Q: The target is a helix-turn-helix transcriptional regulator from Psychrobacter, or possibly one domain of it: MSNSSSIQSVHLKRIEHYVYLHLENPALTPAMVAAACHISVRYLHKLFAELPYSFSEWVKELRLKQANHILKTKSYVTIDEVAHRVGYGDQGYFSRIYKQHFGYTPRDTPSTSTSTSTSTSTR

The starting binder is a nanobody, numbered sequentially like the target: QVQLQESGGGLVQAGGSLRLSCAASGRTFSILIVGWFRQAPGKEREFVAAIRWSDGKTYDADSVKGRFAISRDNAKNTVYLQMNSLKPEDTAVYYCAALVSVQTVRSADNYDYWGQGTQVTVSS

Folding the sequences together gives this model.
Amino acid sequence: MSNSSSIQSVHLKRIEHYVYLHLENPALTPAMVAAACHISVRYLHKLFAELPYSFSEWVKELRLKQANHILKTKSYVTIDEVAHRVGYGDQGYFSRIYKQHFGYTPRDTPSTSTSTSTSTSTR
Amino acid sequence: QVQLQESGGGLVQAGGSLRLSCAASGRTFSILIVGWFRQAPGKEREFVAAIRWSDGKTYDADSVKGRFAISRDNAKNTVYLQMNSLKPEDTAVYYCAALVSVQTVRSADNYDYWGQGTQVTVSS
């Protein structure tokens, strides 16, 4: 029982590591990850069945968070460049799910970089 | 680099209600799940409820299902635990915790950041 939990944790860490390294690949699938981690697709789905996210939900979460980080820290990137860097080939789709997730569009993302435009910091 | 602050604990009569708050600050973008756990004297810390940070999907322990409701206020980075129909057996220190890796929600050992706890006492 405890040995089984330790084995599952090891596989989850391998999956997490692989996904982080290949996040920009739009073809990132359960089959690809399972093959790379030397497990079956069935076992990968079994692992995720007990987790708060499905594989696809989790990958989407990671991509959107990374996009948000890029947009907050870089002052001169296009939305299309950001979408592609996090594994989305369609800027329109990316912008819609980004807005659903954060409540603002990629263009409206608050930046931490210094801007030449007027900023309001009265709060 | 995530800080959690609980509030809203106190003394309440059986059958009453209480709402706990968990305010998150720091690197809140790293949070995948916020969970509530409770610990009665002499007992192990037990799972109460959890919520997905991104979309508000919830998970409840069977012992509190139908009585407690967890929710999130996106604008305030705050998670709430509404506790209704309280029983003396609900008396415990309640902790909020944040999970930042892909792990199960019901095990306290998987949570990376913890609040200080707030006491809830339900009298008969």
């Amino acid at each position: 029982m405890s040995n089984s939990s330790s084995i599952q944790s090891v596989h989850l860490k391998r999956i997490e590591h692989y996904v982080y390294l290949h996040l920009e690949n739009p073809a990132l699938t359960p089959a690809m990850v399972a093959a790379a981690c030397h497990i079956s697709v069935r076992y990968l789905h079994k692992l995720f069945a007990e987790l708060p996210y499905s594989f696809s939900e989790w990958v989407k979460e990671l991509r959107l968070k990374q996009a948000n980080h890029i947009l907050k820290t870089k002052s001169y990137v296009t939305i299309d460049e950001v979408a592609h860097r996090v594994g989305y080939g369609d800027q329109g789709y990316f912008s819609r799910i980004y807005k659903q997730h954060f409540g603002y569009t990629p263009r409206d993302t608050p930046s931490t970089s210094t801007s030449t435009s007027t900023s309001t910091s009265t709060r | 680099q995530v800080q959690l602050q609980e509030s809203g604990g106190g003394l309440v009569q059986a059958g009453g209600s209480l709402r706990l708050s968990c305010a998150a600050s720091g690197r809140t973008f790293s949070i995948l799940i916020v969970g509530w756990f409770r610990q009665a004297p002499g007992k192990e810390r037990e799972f109460v409820a959890a919520i997905r940070w991104s979309d508000g999907k919830t998970y409840d322990a069977d012992s509190v299902k139908g009585r407690f409701a967890i929710s999130r206020d996106n604008a305030k980075n705050t998670v709430y635990l509404q506790m209704n129909s309280l029983k003396p057996e609900d008396t415990a220190v309640y902790y909020c915790a944040a999970l930042v890796s892909v792990q199960t929600v019901r095990s306290a050992d998987n949570y990376d950041y913890w609040g200080q706890g707030t006491q809830v006492t339900v009298s008969s």

A: All structures and binding effects here are computed, not measured.

Q: If the binder carried S101→G, would its predicted binding get stronger?

A: No, it would stay about the same, so the starting design remains the running best. In CDR3, serine and glycine alike only graze the target's E16, which suggests the serine contributes little. Elsewhere, binder S54 and Y59 lose their hydrogen bonds to target E61 and the P52 backbone, at no evident cost.

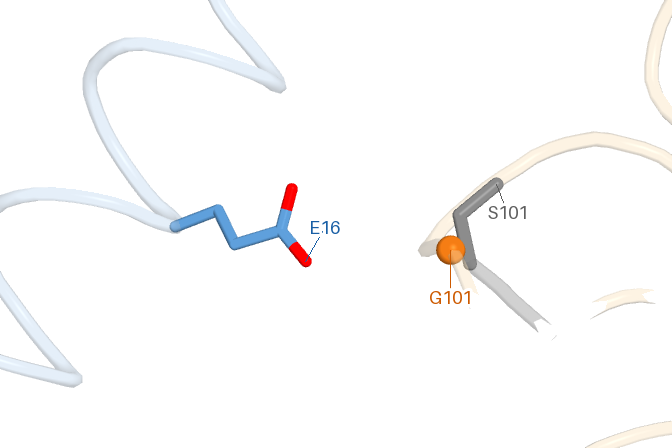
S101→G beside target E16, with the old side chain in gray, the new in orange and target residues in blue. Each close-up shows one of several predicted models, with close polar atoms joined by dashes; the text counts only contacts that most of the models share.

Q: Tell me plainly whether F29→Y is predicted to help or harm binding.

A: It helps, and this mutant becomes the running best. In CDR1, the backbone of F29 hydrogen-bonds to the target's K65, whereas Y29 rests against the target's H69. Tyrosine keeps the aromatic ring and adds a hydroxyl that may suit these polar neighbors, though the contacts don't establish that as the cause.

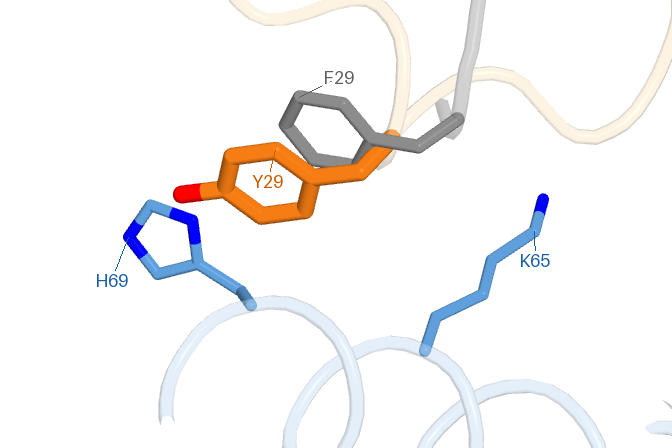
F29→Y with target K65 and H69.

Q: Does the Y29→F + V100→T mutant hold the target more tightly?

A: Seemingly not; its predicted grip loosens, and neither substitution is kept. Phenylalanine lies against target H69 just as tyrosine does, and in CDR3 threonine, like valine, only skims target E16 and Y20. The visible losses are at target Y53, which no longer packs with binder L32 or hydrogen-bonds to binder S54. Either substitution could be responsible.

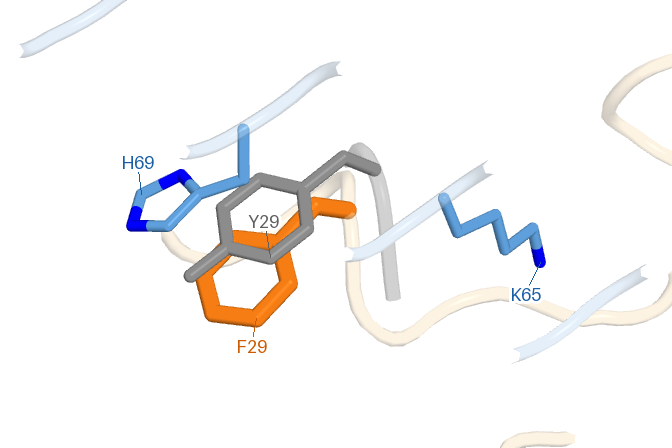
Y29→F with target K65 and H69.

Q: With V102→F, would the binder be expected to bind more strongly?

A: No, it would weaken greatly, so valine stays. This CDR3 valine sits against the target's F48 and W58, a hydrophobic patch formed by helical residues. With phenylalanine, no reliable bound arrangement emerges. The ring may be too bulky for the space, but there are no dependable new contacts to check that against.

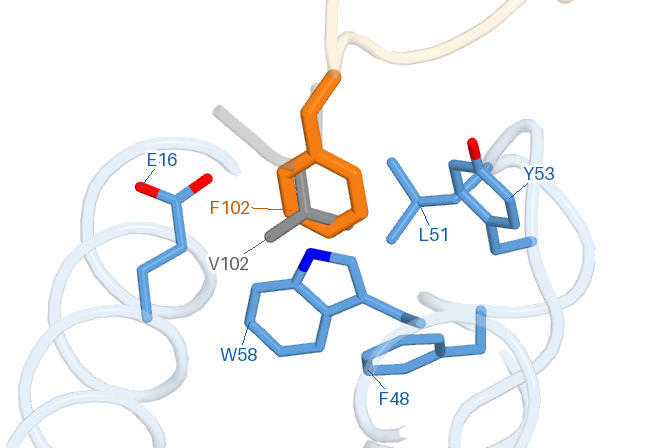
V102→F with target E16, F48, L51, Y53 and W58.

Q: Does S101→H + Q103→R help or harm, as modelled?

A: It helps, and both substitutions enter the running best. The old CDR3 serine and glutamine make only glancing contact with the target. Now H101 packs against target E16 and hydrogen-bonds to it, while R103 forms a salt bridge with that glutamate and lies along target L12. The backbone of binder V102 also gains a hydrogen bond to E16. Hydrogen-bond donors and a positive charge plausibly suit this acidic spot, though this mutant can't divide the credit.

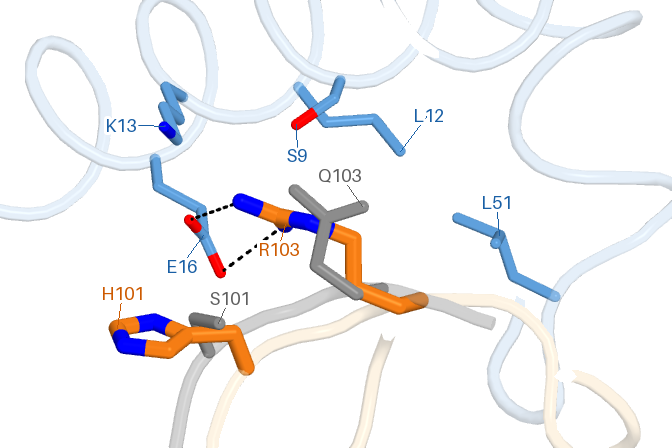
S101→H + Q103→R with target S9, L12, K13, E16 and L51.

Q: Is the grip any tighter with H101→G + V102→P?

A: Seemingly not; it is predicted to be far looser, and the pair is dropped. Glycine gives up the histidine's hydrogen bond and packing with target E16. Proline still touches target E16, F48 and W58 but loses L51 and, having no amide hydrogen, cannot donate a backbone hydrogen bond to E16. Binder R103 also leaves target L12, and other contacts rearrange. Glycine loosens a loop while proline constrains it, so either may disturb the shape of CDR3.

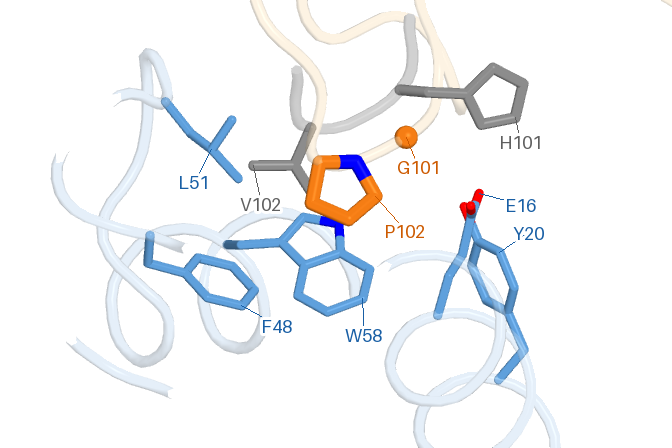
H101→G + V102→P with target E16, Y20, F48, L51 and W58.

Q: Would H101→A strengthen the predicted binding?

A: No, it would weaken it, so histidine stays. Alanine barely reaches the target's E16 and has no side-chain donor to offer it. Because this substitution comes alone, it supports a contribution from the histidine itself. It also fits the earlier tie between serine and glycine, neither of which engages the glutamate.

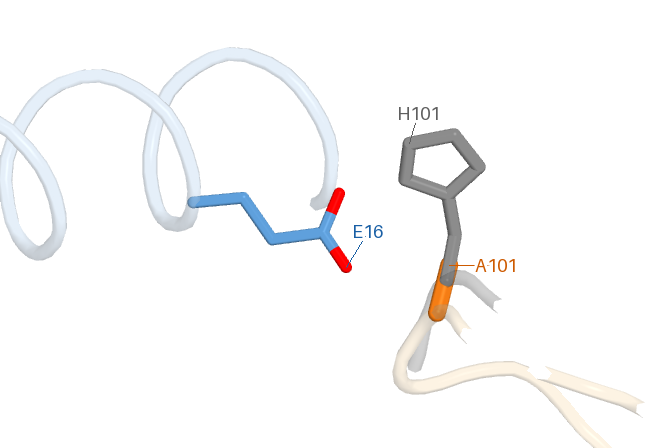
H101→A beside target E16.

Q: Is V102→I expected to help or harm?

A: It helps, making this the running best. Valine contacts target E16, F48, L51 and W58, with a backbone hydrogen bond to E16. Isoleucine gives up that bond and settles against L51, Y53 and W58. It keeps valine's branched shape and adds one carbon, so it probably fills the hydrophobic patch better without the bulk of a ring.

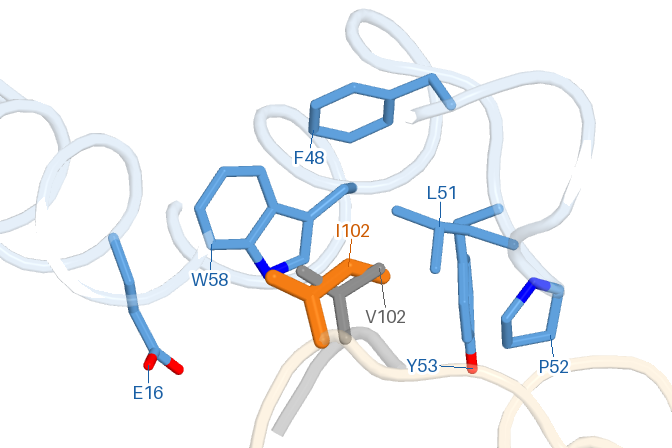
V102→I with target E16, F48, L51, P52, Y53 and W58.

Q: Does the L32→H mutant cling more tightly?

A: Seemingly not; its modelled hold weakens, and leucine is retained. In CDR1, L32 packs against the target's loop residue Y53 and hydrogen-bonds to it through the backbone. Histidine keeps the packing but trades that bond for one to target K65. The bond to Y53 may be the more valuable, or a polar ring may suit this spot less well than leucine.

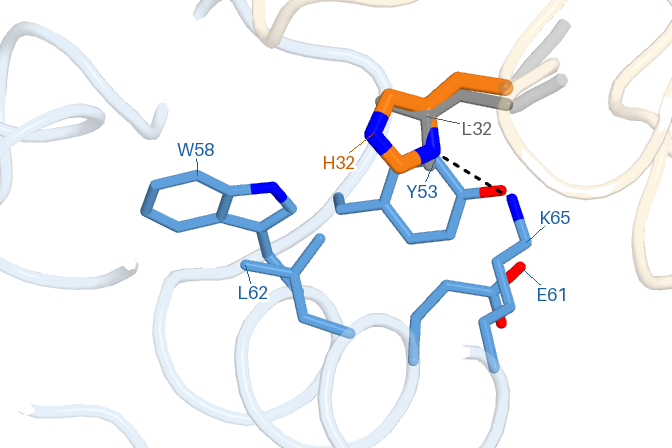
L32→H with target Y53, W58, E61, L62 and K65.

Q: If the binder carried Y29→M, would predicted binding rise?

A: No, it would stay about level, and the running best keeps tyrosine. In the current design, Y29 makes a backbone hydrogen bond to target K65. Methionine preserves it and lays its flexible side chain against target K65 and N68, while binder I102 picks up contact with target E16. The added contacts bring no clear gain, but position 29 apparently doesn't require a ring.

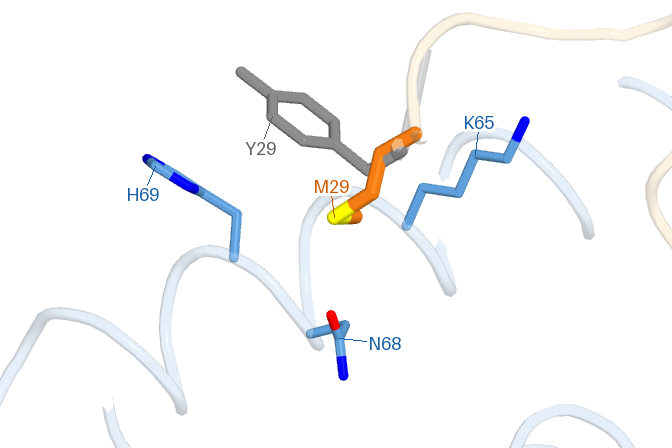
Y29→M with target K65, N68 and H69.

Q: Plainly, do the predictions say Y29→F + R103→Q helps or harms?

A: Neither, really, so the running best stands. Position 29 exchanges its backbone bond to target K65 for packing on H69. Glutamine loses arginine's salt bridge to target E16 and its contact with L12, but hydrogen-bonds to target S9. Binder I102 gains contact with E16, and S54 loses its bond to target Y53. These changes may offset one another, but neither the tyrosine nor the salt bridge looks indispensable here.

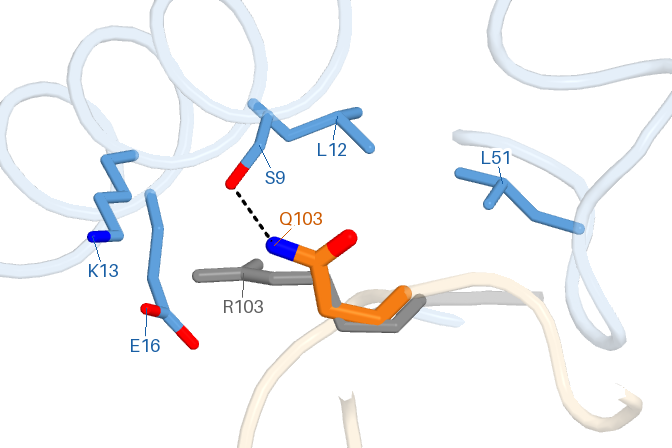
R103→Q with target S9, L12, K13, E16 and L51.

Q: Does I102→W give a firmer hold?

A: Seemingly not; the predicted hold is much weaker, and isoleucine remains. Tryptophan reaches target E16 and F48 and keeps L51 and W58, but it loses Y53 and the binder shifts position. Binder V105 gains a backbone hydrogen bond to target E50, and R106 a salt bridge to it. Meanwhile, binder I31 loses its hydrogen bond to target K65, and L32 and S54 lose theirs to Y53. The large ring seems to fit only by displacing CDR1 and CDR2.

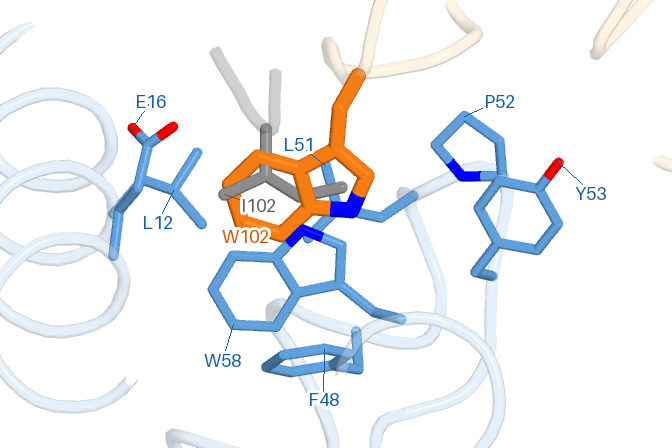
I102→W with target L12, E16, F48, L51, P52, Y53 and W58.

Q: Would I33→L + S54→T make the computed binding stronger?

A: No, it would be much the same, and neither is carried forward. In CDR1, leucine rests on the target's P52 as isoleucine does. In CDR2, threonine replaces serine's hydrogen bond to target Y53 with one to E61, and packs against E61 and the target's own H101. Both substitutions preserve the side chain's character, which may be why the pair is tolerated.

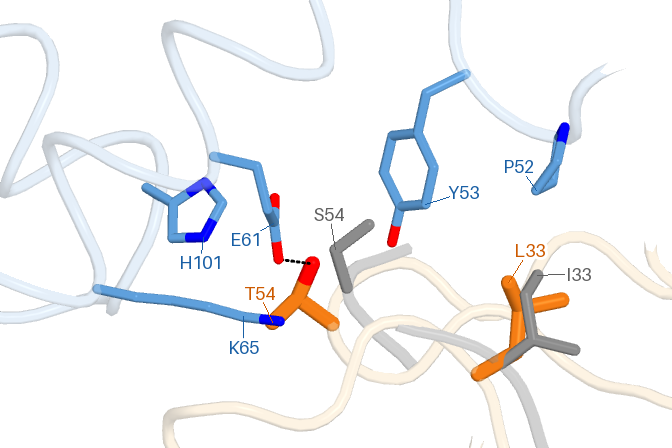
I33→L + S54→T with target P52, Y53, E61, K65 and H101.

Q: Is I102→F predicted to help or harm?

A: It harms severely, and the running best is unchanged. Isoleucine's packing against target L51, Y53 and W58 gives way to a model with no trustworthy placement of the binder. Together with the earlier phenylalanine and the tryptophan, this suggests a size or shape limit: the patch accepts branched aliphatic side chains but not these rings.

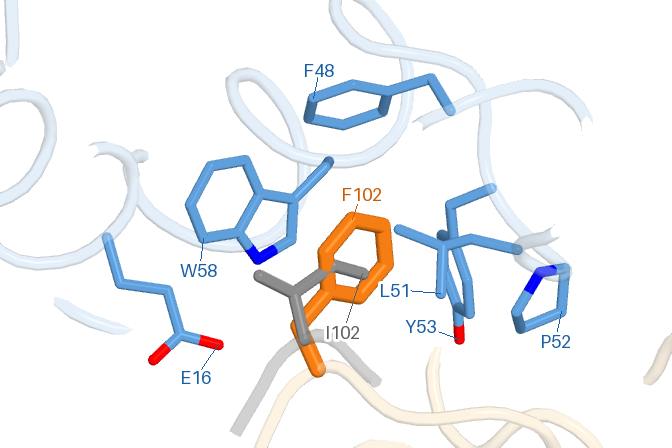
I102→F with target E16, F48, L51, P52, Y53 and W58.

Q: Does the R52→Y + Y59→N mutant grip more tightly?

A: Seemingly not; its predicted grip is far weaker, so both are discarded. In CDR2, R52 and Y59 each pack on target P52 and hydrogen-bond to its backbone, and R52 also packs on Y53 and forms a salt bridge with E57. The uncharged tyrosine at 52 keeps only the Y53 packing, and the short asparagine makes no lasting contact. Binder L32 and S54 lose their hold on Y53 too. Binder K57 pairs with target E57 instead, and I102 gains contacts, but these evidently don't compensate. The two substitutions' shares can't be separated.

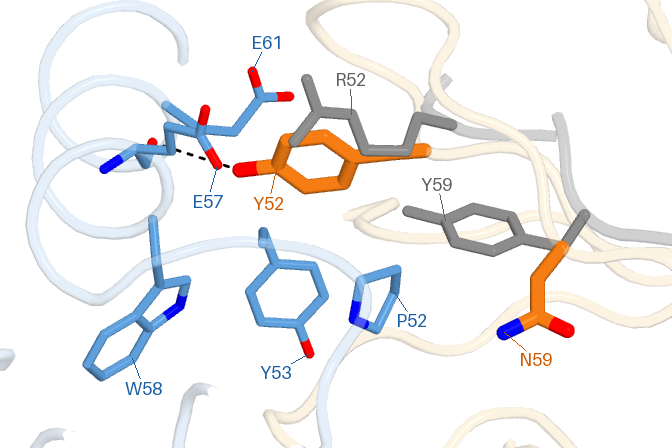
R52→Y + Y59→N with target P52, Y53, E57, W58 and E61.

Q: Which design is best overall?

A: The one carrying F29→Y + S101→H + V102→I + Q103→R. It is predicted to bind far better than the start, with a confidently modelled interface: QVQLQESGGGLVQAGGSLRLSCAASGRTYSILIVGWFRQAPGKEREFVAAIRWSDGKTYDADSVKGRFAISRDNAKNTVYLQMNSLKPEDTAVYYCAALVHIRTVRSADNYDYWGQGTQVTVSS

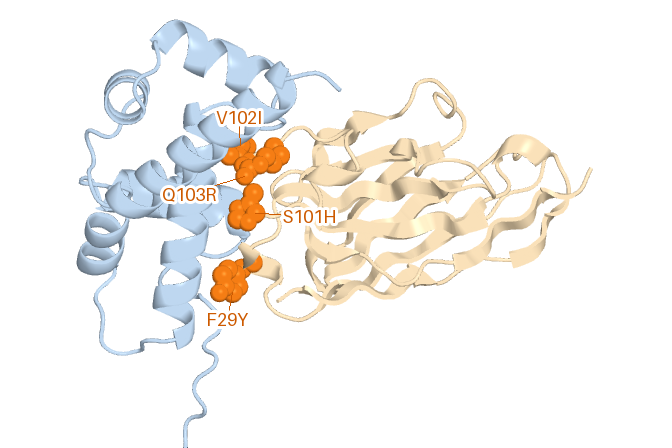
The final complex, with the target in pale blue, the binder in pale orange and side chains that differ from the start as orange spheres.

Q: What does this target want from a binder?

A: The predictions favor a branched aliphatic side chain at binder position 102, with isoleucine the best tried, against target L51, Y53 and W58. Beside it, they favor histidine at 101 to hydrogen-bond with target E16. Arginine at 103 adds a salt bridge there, though its separate value is uncertain.

They also favor keeping the contacts around target P52 and Y53: hydrophobic L32, I33 and V105, a small hydroxyl side chain at 54, and the long hydrogen-bond donors R52 and Y59, with R52 also pairing with target E57. The binder's backbone at 29 and 31 holds target K65, and tyrosine or methionine serves at 29.

They disfavor phenylalanine or tryptophan at 102, alanine at 101, histidine at 32, the glycine-proline pair at 101 and 102, and replacing R52 and Y59 together with tyrosine and asparagine.